The target was the type II toxin-antitoxin system MqsA family antitoxin from Chloroflexota, possibly a single domain of it, with the sequence: MKCLYCGGALKRGKTSYTVNRKGYHLIIDEVPAWICEQCGEVMFDESVIEAIQEIIREVDSRVEVLAPAFA

The binder was a 122-residue nanobody, which began as: QVQLVESGGGSVQAGGSLRLSCAASGSSSTPDVMGWYRQAPGKQRELVAAIPIDGTPHYADFVKGRFTISRDNAKNTVYLQMNSLKPEDTAVYYCKAVFADEDDPDLLDVYWGQGTQVTVSS

Predicted complex (target, then binder):
Amino acid sequence: MKCLYCGGALKRGKTSYTVNRKGYHLIIDEVPAWICEQCGEVMFDESVIEAIQEIIREVDSRVEVLAPAFA
Amino acid sequence: QVQLVESGGGSVQAGGSLRLSCAASGSSSTPDVMGWYRQAPGKQRELVAAIPIDGTPHYADFVKGRFTISRDNAKNTVYLQMNSLKPEDTAVYYCKAVFADEDDPDLLDVYWGQGTQVTVSS
């Protein structure tokens, strides 16, 4: 697989992934990724994207329960 | 342990210039790639420019010759000279550095800076 931005070779690696949402900030360390050796662009496998999205959905629902009780 | 510290952000009038710097500390090795990204409110983070160790830069299409990336490998520092700034360049600019992993040099590790605000007034 080639880099979608510059056509360079991809190499396995890891990156931190930051989620900034209303009501919380989440940092996920050492997320497995494909990283371009030329431009440094990061690509994730579909299964990794799905896992991150599932985490976000769960945290969103939990934060929603917390927010309105004290207004 | 690798830390990236951006500097040089600020406010400028349209048509003006700014120079961003980012120094990587906490490693004795030279990053394989250094680069700049930006994120405006409500938008996805996007590549601005990247420069690998061999010094051949890559630019996003929207740069259109207005920005120049360079690096000083002795200082593990990357620079972004931004000229002819437009209001649409307003964003938080993030430094990125890519190192070979300490334990397995066939793997890469990505590090990000905290970001520096660039504001361009019309």
């Amino acid at each position: 697989m080639k880099c979608l931005y510059c056509g360079g070779a991809l190499k396995r690696g890891k990156t931190s992934y930051t989620v900034n949402r209303k009501g919380y900030h989440l940092i996920i360390d050492e997320v497995p990724a494909w990283i371009c050796e030329q431009c440094g662009e990061v690509m994730f496998d579909e299964s990794v994207i799905e896992a991150i999205q599932e985490i976000i959905r769960e945290v969103d629902s939990r934060v929603e329960v917390l927010a309105p009780a004290f207004a | 342990q690798v830390q990236l510290v951006e500097s040089g952000g600020g406010s400028v009038q349209a048509g003006g210039s700014l120079r961003l710097s980012c120094a990587a500390s906490g490693s004795s090795s030279t990053p394989d790639v250094m680069g700049w990204y930006r994120q405006a409110p409500g938008k996805q983070r996007e590549l601005v420019a990247a420069i690998p160790i061999d010094g051949t830069p890559h630019y996003a299409d929207f740069v259109k010759g207005r920005f120049t990336i360079s690096r000083d490998n002795a200082k593990n520092t990357v620079y972004l000279q931004m000229n002819s700034l437009k209001p649409e360049d307003t964003a938080v600019y993030y430094c990125k550095a890519v190192f070979a992993d300490e334990d397995d040099p066939d793997l890469l590790d990505v590090y990000w800076g905290q970001g520096t605000q660039v504001t361009v007034s019309s």

The site lay on the target's strands from Lys11 to Ser16, Ile35 to Cys36 and Gly40 to Val42, together with the loop residues Cys6, Glu30, Glu37, Gln38 and Cys39. Residues are numbered sequentially along each chain, with no antibody numbering scheme. Every structure and effect described here was computed by modelling the complex, and none was measured.

Each step made one swap in the parent, meaning the best design up to that point. The first parent was the starting nanobody, which could not be placed on the target with confidence.

The first step was His58Asn, in the binder's CDR2, and predicted binding stayed level. The swap traded an imidazole ring for a smaller amide, keeping the position polar and able to form hydrogen bonds. Neither version had a dependable pose, so no contacts could be compared, and the parent was kept.

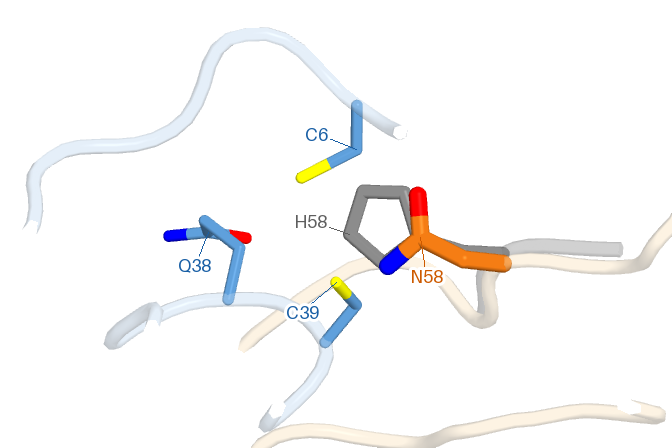
His58Asn in the binder is shown with target Cys6, Gln38 and Cys39, with the old side chain gray, the new one orange and the target's residues blue. The close-ups each come from a single predicted structure, whose polar contacts are dashed; the text follows the consensus of the predictions, so the two can differ.

Val98Thr, in CDR3, rendered the binder less potent in the prediction. Threonine has nearly the shape of valine but carries a hydroxyl in place of a methyl group, which can be costly in nonpolar surroundings. With the docking uncertain before and after, no particular contact could be blamed. Val98 stayed.

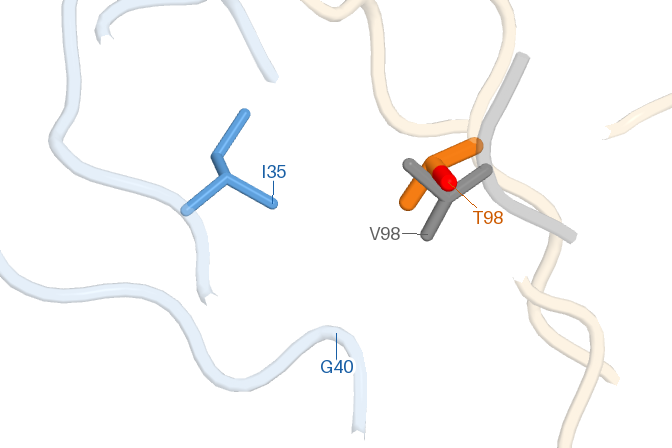
The binder's Val98Thr swap is shown with target Ile35 and Gly40.

With Pro105Tyr installed in CDR3, the nanobody was expected to be an equivalent binder. Replacing proline freed the backbone and added a large aromatic side chain, yet the complex remained as ill defined as before. The swap was not carried forward.

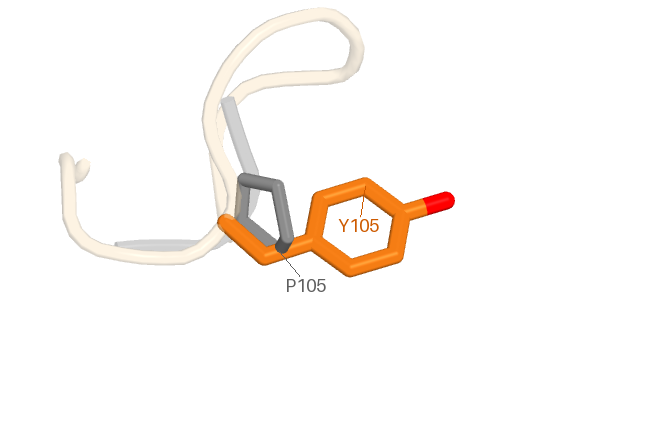
The binder's Pro105Tyr swap is shown, with no target residue near enough to draw.

Between Leu107Ser, also in CDR3, and the parent, the computed result was a tie. A branched hydrocarbon gave way to a small hydroxyl-bearing side chain, and neither supported a reliable placement on the target. The parent stood.

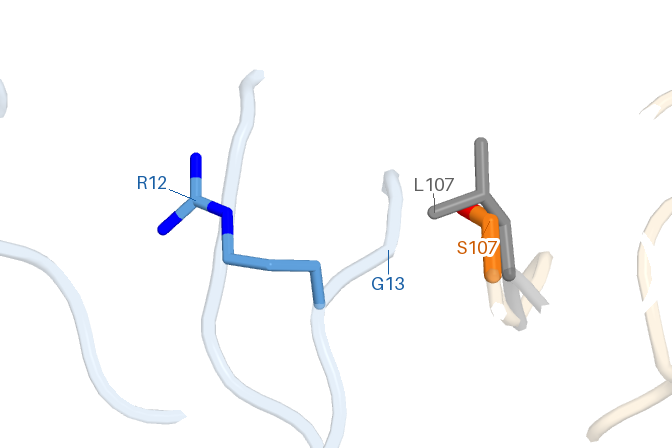
The binder's Leu107Ser swap is shown with target Arg12 and Gly13.

Given Tyr59Val, in CDR2, modelled binding held steady. The position lost its aromatic ring and hydroxyl, but the binding geometry was unresolved with either residue, so the step revealed little about its role. Tyr59 was retained.

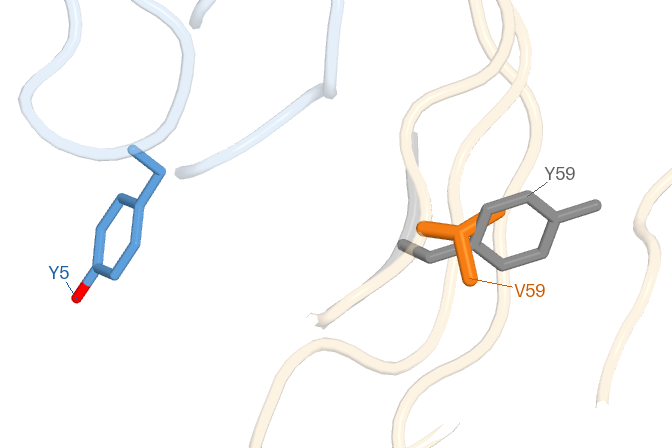
The binder's Tyr59Val swap is shown with target Tyr5.

Leu107Phe, in CDR3, made the binder more potent by prediction. Where the leucine version had no trustworthy pose, the variant docked confidently, with Phe107 resting against the target's Arg12. A flat aromatic ring can lie along the aliphatic stem of an arginine or against its guanidinium group. Since leucine and serine had performed alike, the gain probably came from the broad, rigid face of the ring more than from hydrophobicity alone. This variant became the parent.

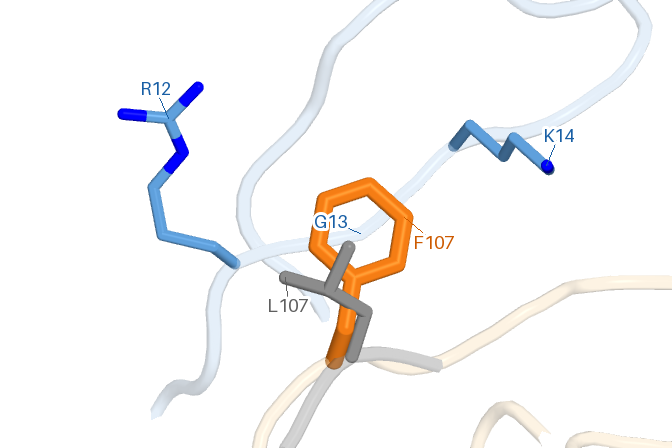
The binder's Leu107Phe swap is shown with target Arg12, Gly13 and Lys14.

Carrying Ala50Glu in CDR2, the design was predicted to be a far inferior binder. In the parent, the methyl group of Ala50 sat against the target's Cys39, and with glutamate the complex no longer had a credible pose. A snug contact made by so small a residue probably left little room for a longer one, and a carboxylate forced into that space would have had to shed water without an obvious partner. Ala50 was kept.

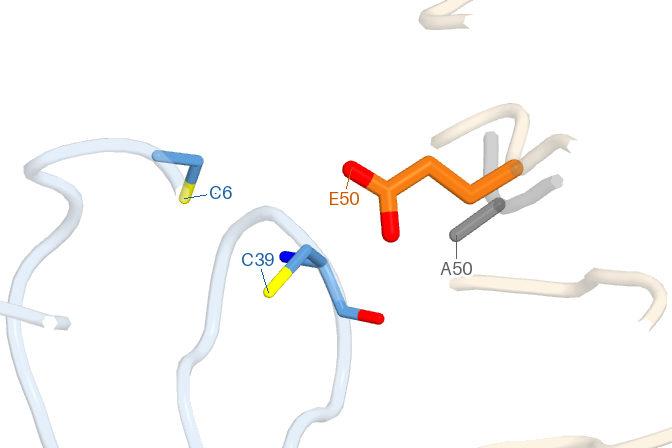
The binder's Ala50Glu swap is shown with target Cys6 and Cys39.

When Val110Asp, in CDR3, was set against the parent, the predicted advantage went to the variant. Val110 had packed against the target's Thr15 and Ile35, and its backbone had hydrogen bonded to that of Lys14. Asp110 gave up the Ile35 contact and the backbone bond, but stayed against Thr15 and formed a hydrogen bond to it. A short carboxylate is a good acceptor for a threonine, and this polar pairing apparently outweighed what was lost. The new parent carried Phe107 and Asp110.

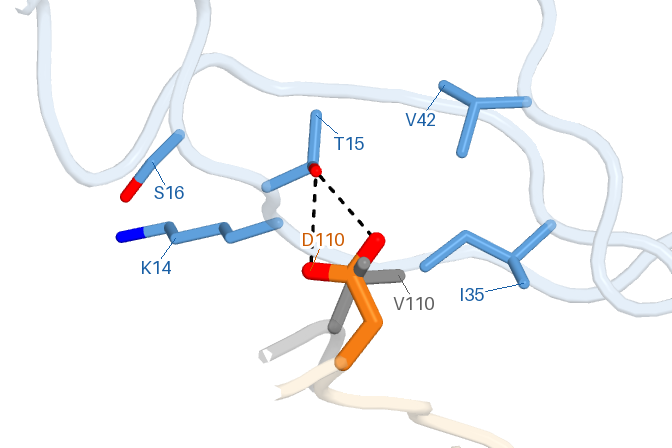
The binder's Val110Asp swap is shown with target Lys14, Thr15, Ser16, Ile35 and Val42.

With Lys96Thr, at the base of CDR3, computed binding dropped steeply. Lys96 had donated a hydrogen bond to the backbone of the target's Gly40, and the threonine variant could not be docked with confidence. Lysine holds its ammonium group at the end of a long, flexible chain, well suited to finding a backbone carbonyl. Threonine can also donate a hydrogen bond, but its hydroxyl was probably too close to its own backbone to span the gap. The swap was discarded.

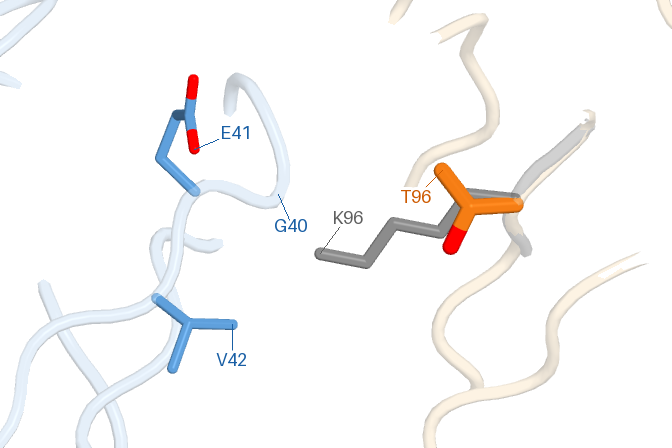
The binder's Lys96Thr swap is shown with target Gly40, Glu41 and Val42, the variant having been laid onto the earlier design's pose.

Pro52Met, in CDR2, left the binder much less potent in the model. Pro52 had leaned on the target's Gln38, whereas methionine yielded no settled pose. Proline supplies a compact packing surface and also restrains its own backbone. The longer, more mobile methionine may have crowded the target's loop or loosened CDR2, and the step could not distinguish the two. The parent was unchanged.

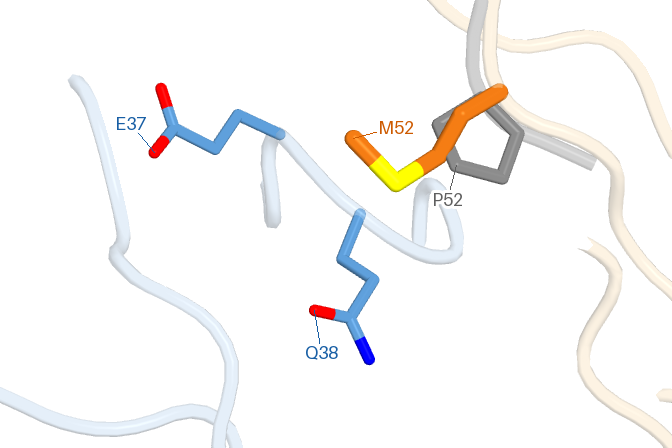
The binder's Pro52Met swap is shown with target Glu37 and Gln38.

With Asp109Glu in place in CDR3, the nanobody was predicted to be a far superior binder. Asp109 had only grazed the target's Lys14, but Glu109 packed against that lysine and formed a salt bridge with it. The charge was the same, so the gain most likely came from the reach of one extra methylene. There were apparent costs: Glu109 came near the target's like-charged Glu30, and Asp110 stopped packing on Thr15, though it kept its hydrogen bond. Glu109 joined Phe107 and Asp110 in the parent.

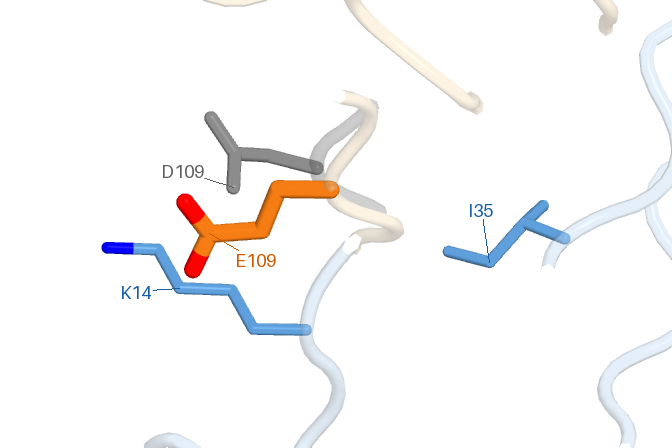
The binder's Asp109Glu swap is shown with target Lys14 and Ile35.

Pro105Thr, in CDR3, and the parent came out even in predicted binding. Proline and threonine each just brushed the target's Lys11. Together with the earlier tyrosine result, this suggested a position at the margin of the interface, where neither the proline ring nor the size of the side chain mattered much. Pro105 remained.

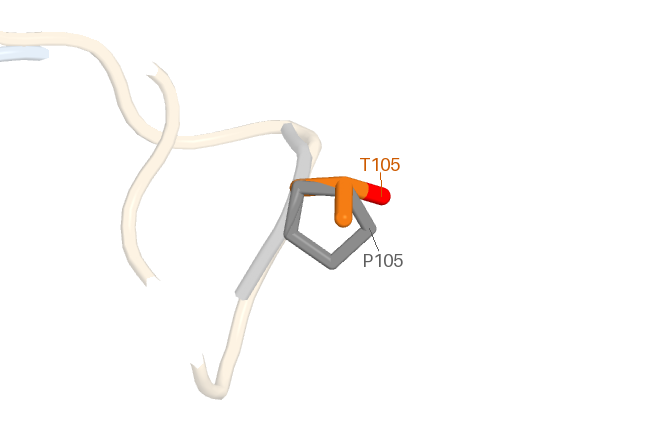
The binder's Pro105Thr swap is shown, with no target residue within drawing distance.

Modelled binding fell sharply with Leu108Gly, in CDR3. Leu108 had packed against the target's Lys11 and Ile35 while its backbone hydrogen bonded to the backbones of Arg12 and Lys14, much as neighbouring strands pair in a sheet. Glycine preserved that pairing but had no side chain to pack. The salt bridge from the binder's Asp106 to Lys11 also disappeared. A new contact between the binder's Leu47 and target Cys39 did not compensate, nor did the separation of Glu109 from Glu30. Backbone pairing alone thus seemed insufficient, and the leucine was kept.

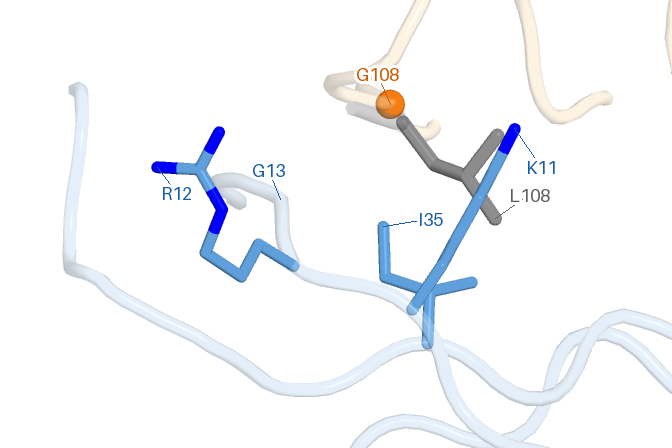
The binder's Leu108Gly swap is shown with target Lys11, Arg12, Gly13 and Ile35.

Ile51Leu, in CDR2, rendered the binder neither more nor less potent in the calculation. Both isomers made only glancing contact with the target's Gln38, so moving the branch point changed little at the interface. Glu109 was no longer close to Glu30 in this model, yet no benefit followed, a hint that this repulsion was minor. The parent was retained.

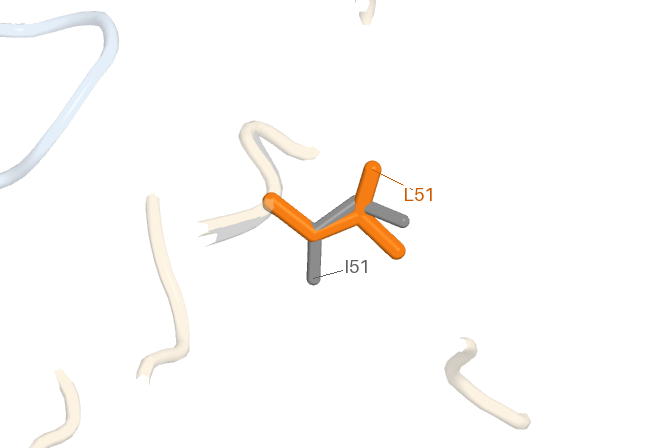
The binder's Ile51Leu swap is shown, with no target residue lying close enough to appear.

Bearing Leu108Pro in CDR3, the design was expected to be a much poorer binder. Proline still packed on the target's Lys11 and kept the backbone hydrogen bond with Lys14, but it touched Gly13 instead of Ile35 and lost the backbone bond with Arg12, as might happen to a residue with no amide hydrogen. The disturbance spread along the loop: Asp106 and Glu109 lost their salt bridges to Lys11 and Lys14, and Phe107 no longer packed against Lys14. Glycine and proline had both forfeited the Ile35 contact and the Asp106 salt bridge, suggesting that leucine anchored the loop and positioned its neighbours. Leu108 stayed.

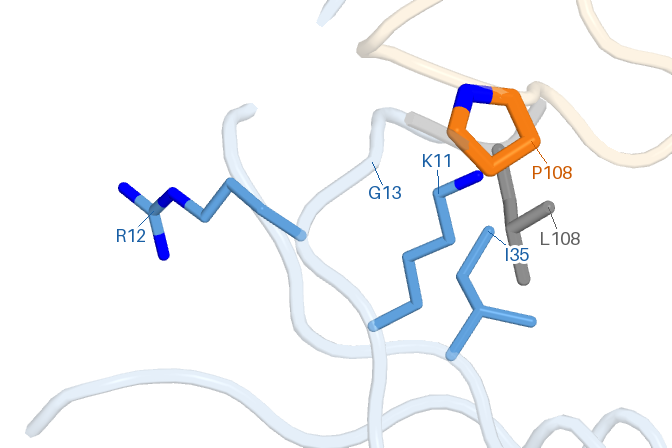
The binder's Leu108Pro swap is shown with target Lys11, Arg12, Gly13 and Ile35.

In the comparison of Asp110Gly, in CDR3, with the parent, the predicted advantage lay heavily with the parent. Glycine removed the side chain that had hydrogen bonded to the target's Thr15, and used its backbone to bond with Thr15 and Lys14 instead. Elsewhere, the binder's Gln39 gained a hydrogen bond to target Asn20 and Leu108 came against target Glu37, while His58 left target Cys39 and Glu109 drew away from Glu30. This exchange of contacts did not readily explain so large a loss. Glycine's flexibility may have let the pose shift, and since aspartate had also surpassed valine, its side-chain bond to Thr15 was plausibly important. Asp110 was kept.

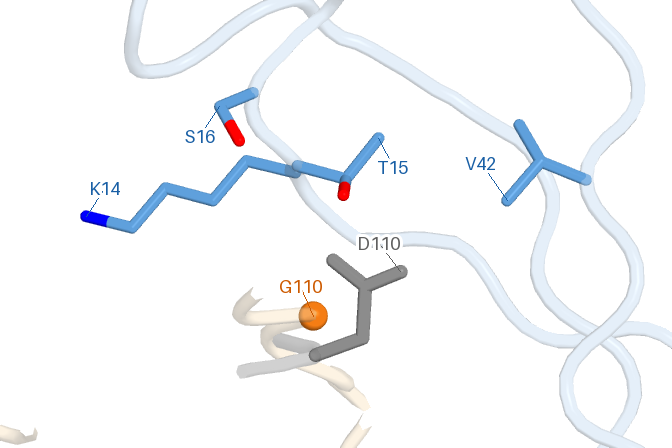
The binder's Asp110Gly swap is shown with target Lys14, Thr15, Ser16 and Val42.

Given Lys96Ile, at the base of CDR3, predicted binding declined severely. The hydrogen bond to the backbone of the target's Gly40 had no possible donor in an isoleucine side chain, and the model lost its well-defined pose. Polar threonine and nonpolar isoleucine, both shorter, uncharged and branched next to the backbone, had now fared alike. The position therefore seemed to call for the reach and charged tip of lysine, which was retained.

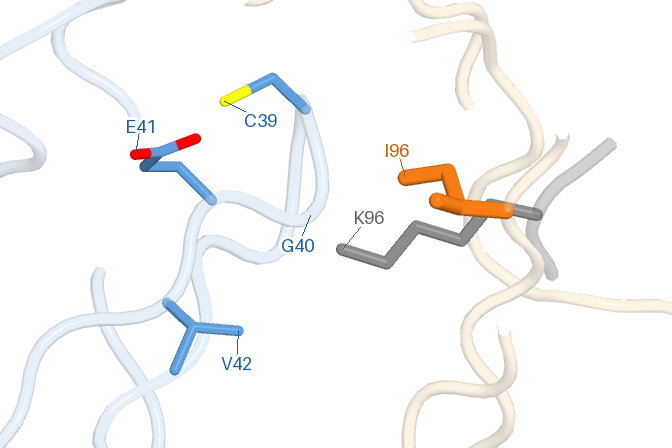
The binder's Lys96Ile swap is shown with target Cys39, Gly40, Glu41 and Val42.

Asp32Thr, in CDR1, left the binder's computed potency about where it had been. Asp32 had scarcely reached the target's Glu37, while Thr32 packed against it. Removing a negative charge near a glutamate and adding a contact might have been expected to help, and the contacts did not show why it made no difference. The swap was not adopted.

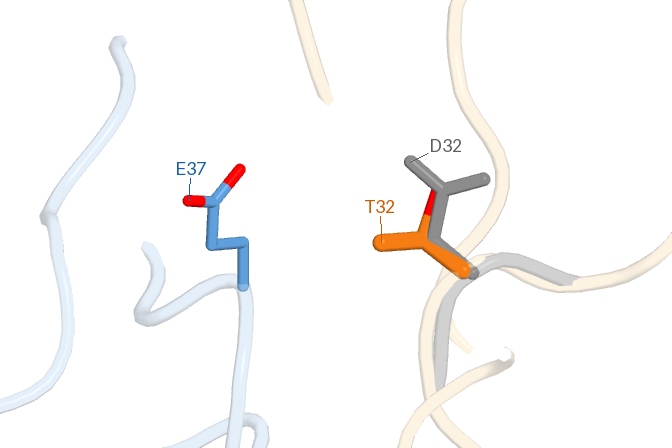
The binder's Asp32Thr swap is shown with target Glu37.

With Ile51Val installed in CDR2, the nanobody was modelled as an equivalent binder. Valine, one carbon smaller, skimmed the target's Gln38 just as isoleucine had. Three aliphatic residues had proved interchangeable here, consistent with a side chain that contributed little to the interface. The parent stood.

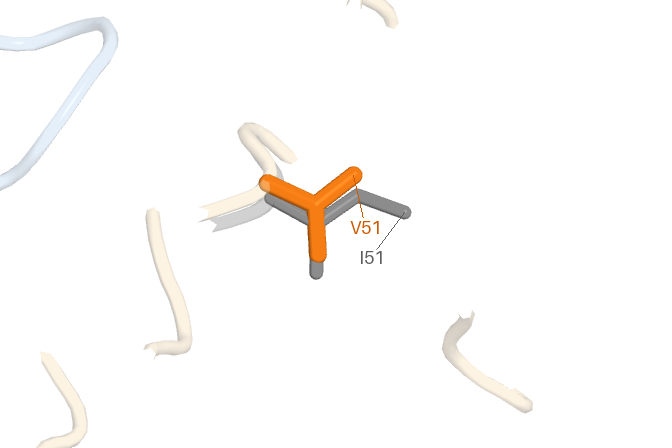
The binder's Ile51Val swap is shown, with no target residue close enough to be included.

The best design overall carried Leu107Phe, Asp109Glu and Val110Asp, all in CDR3. It had a confidently modelled interface and was predicted to bind far better than the starting nanobody. Its sequence was: QVQLVESGGGSVQAGGSLRLSCAASGSSSTPDVMGWYRQAPGKQRELVAAIPIDGTPHYADFVKGRFTISRDNAKNTVYLQMNSLKPEDTAVYYCKAVFADEDDPDFLEDYWGQGTQVTVSS

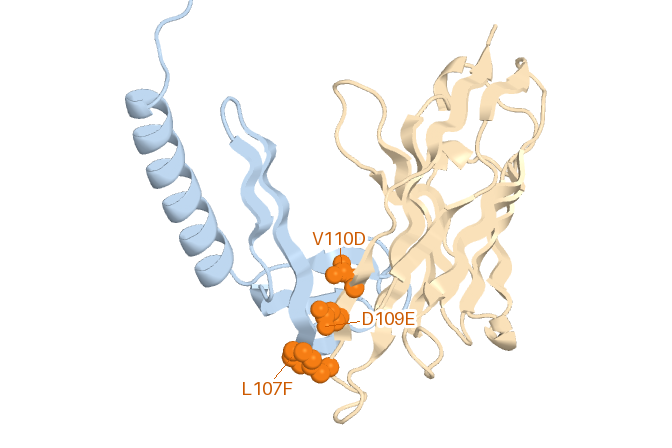
The whole final complex is shown with the target pale blue, the binder pale orange and the side chains that differ from the start as orange spheres.

Against this target, the predictions favored a CDR3 laid along the strand from Lys11 to Thr15, with side chains matched to it in turn. Binder position 107 did best with an aromatic ring, which finally covered the target's Arg12, Gly13 and Lys14. Position 108 called for a hydrophobic side chain reaching Lys11 and Ile35, on a backbone free to pair with the strand, and leucine met both needs. Position 109 preferred an acid long enough to reach Lys14, and position 110 an aspartate hydrogen bonded to Thr15. Asp106 added a salt bridge to Lys11, although it was never itself varied.

Around the target's Gln38 to Gly40, the predictions favored what the binder already had: a small Ala50 against Cys39, a compact Pro52 against Gln38, and a long Lys96 donating to the Gly40 backbone. Valine was preferred to threonine at 98, which fitted its final packing against Ile35. The remaining contacts came from binder Val33 on target Glu37, Gln38 and Cys39, binder Tyr37 and Leu47 on target Glu41, and binder His58 on target Cys6 and Cys39. The first three were never swapped and His58 only before a pose emerged, so their requirements remained open.

The swaps tried at the binder's marginal positions 32, 51 and 105 made little predicted difference. What the predictions counted most heavily against was a long acid at 50, methionine at 52, a shorter uncharged residue at 96, glycine or proline at 108, and glycine at 110.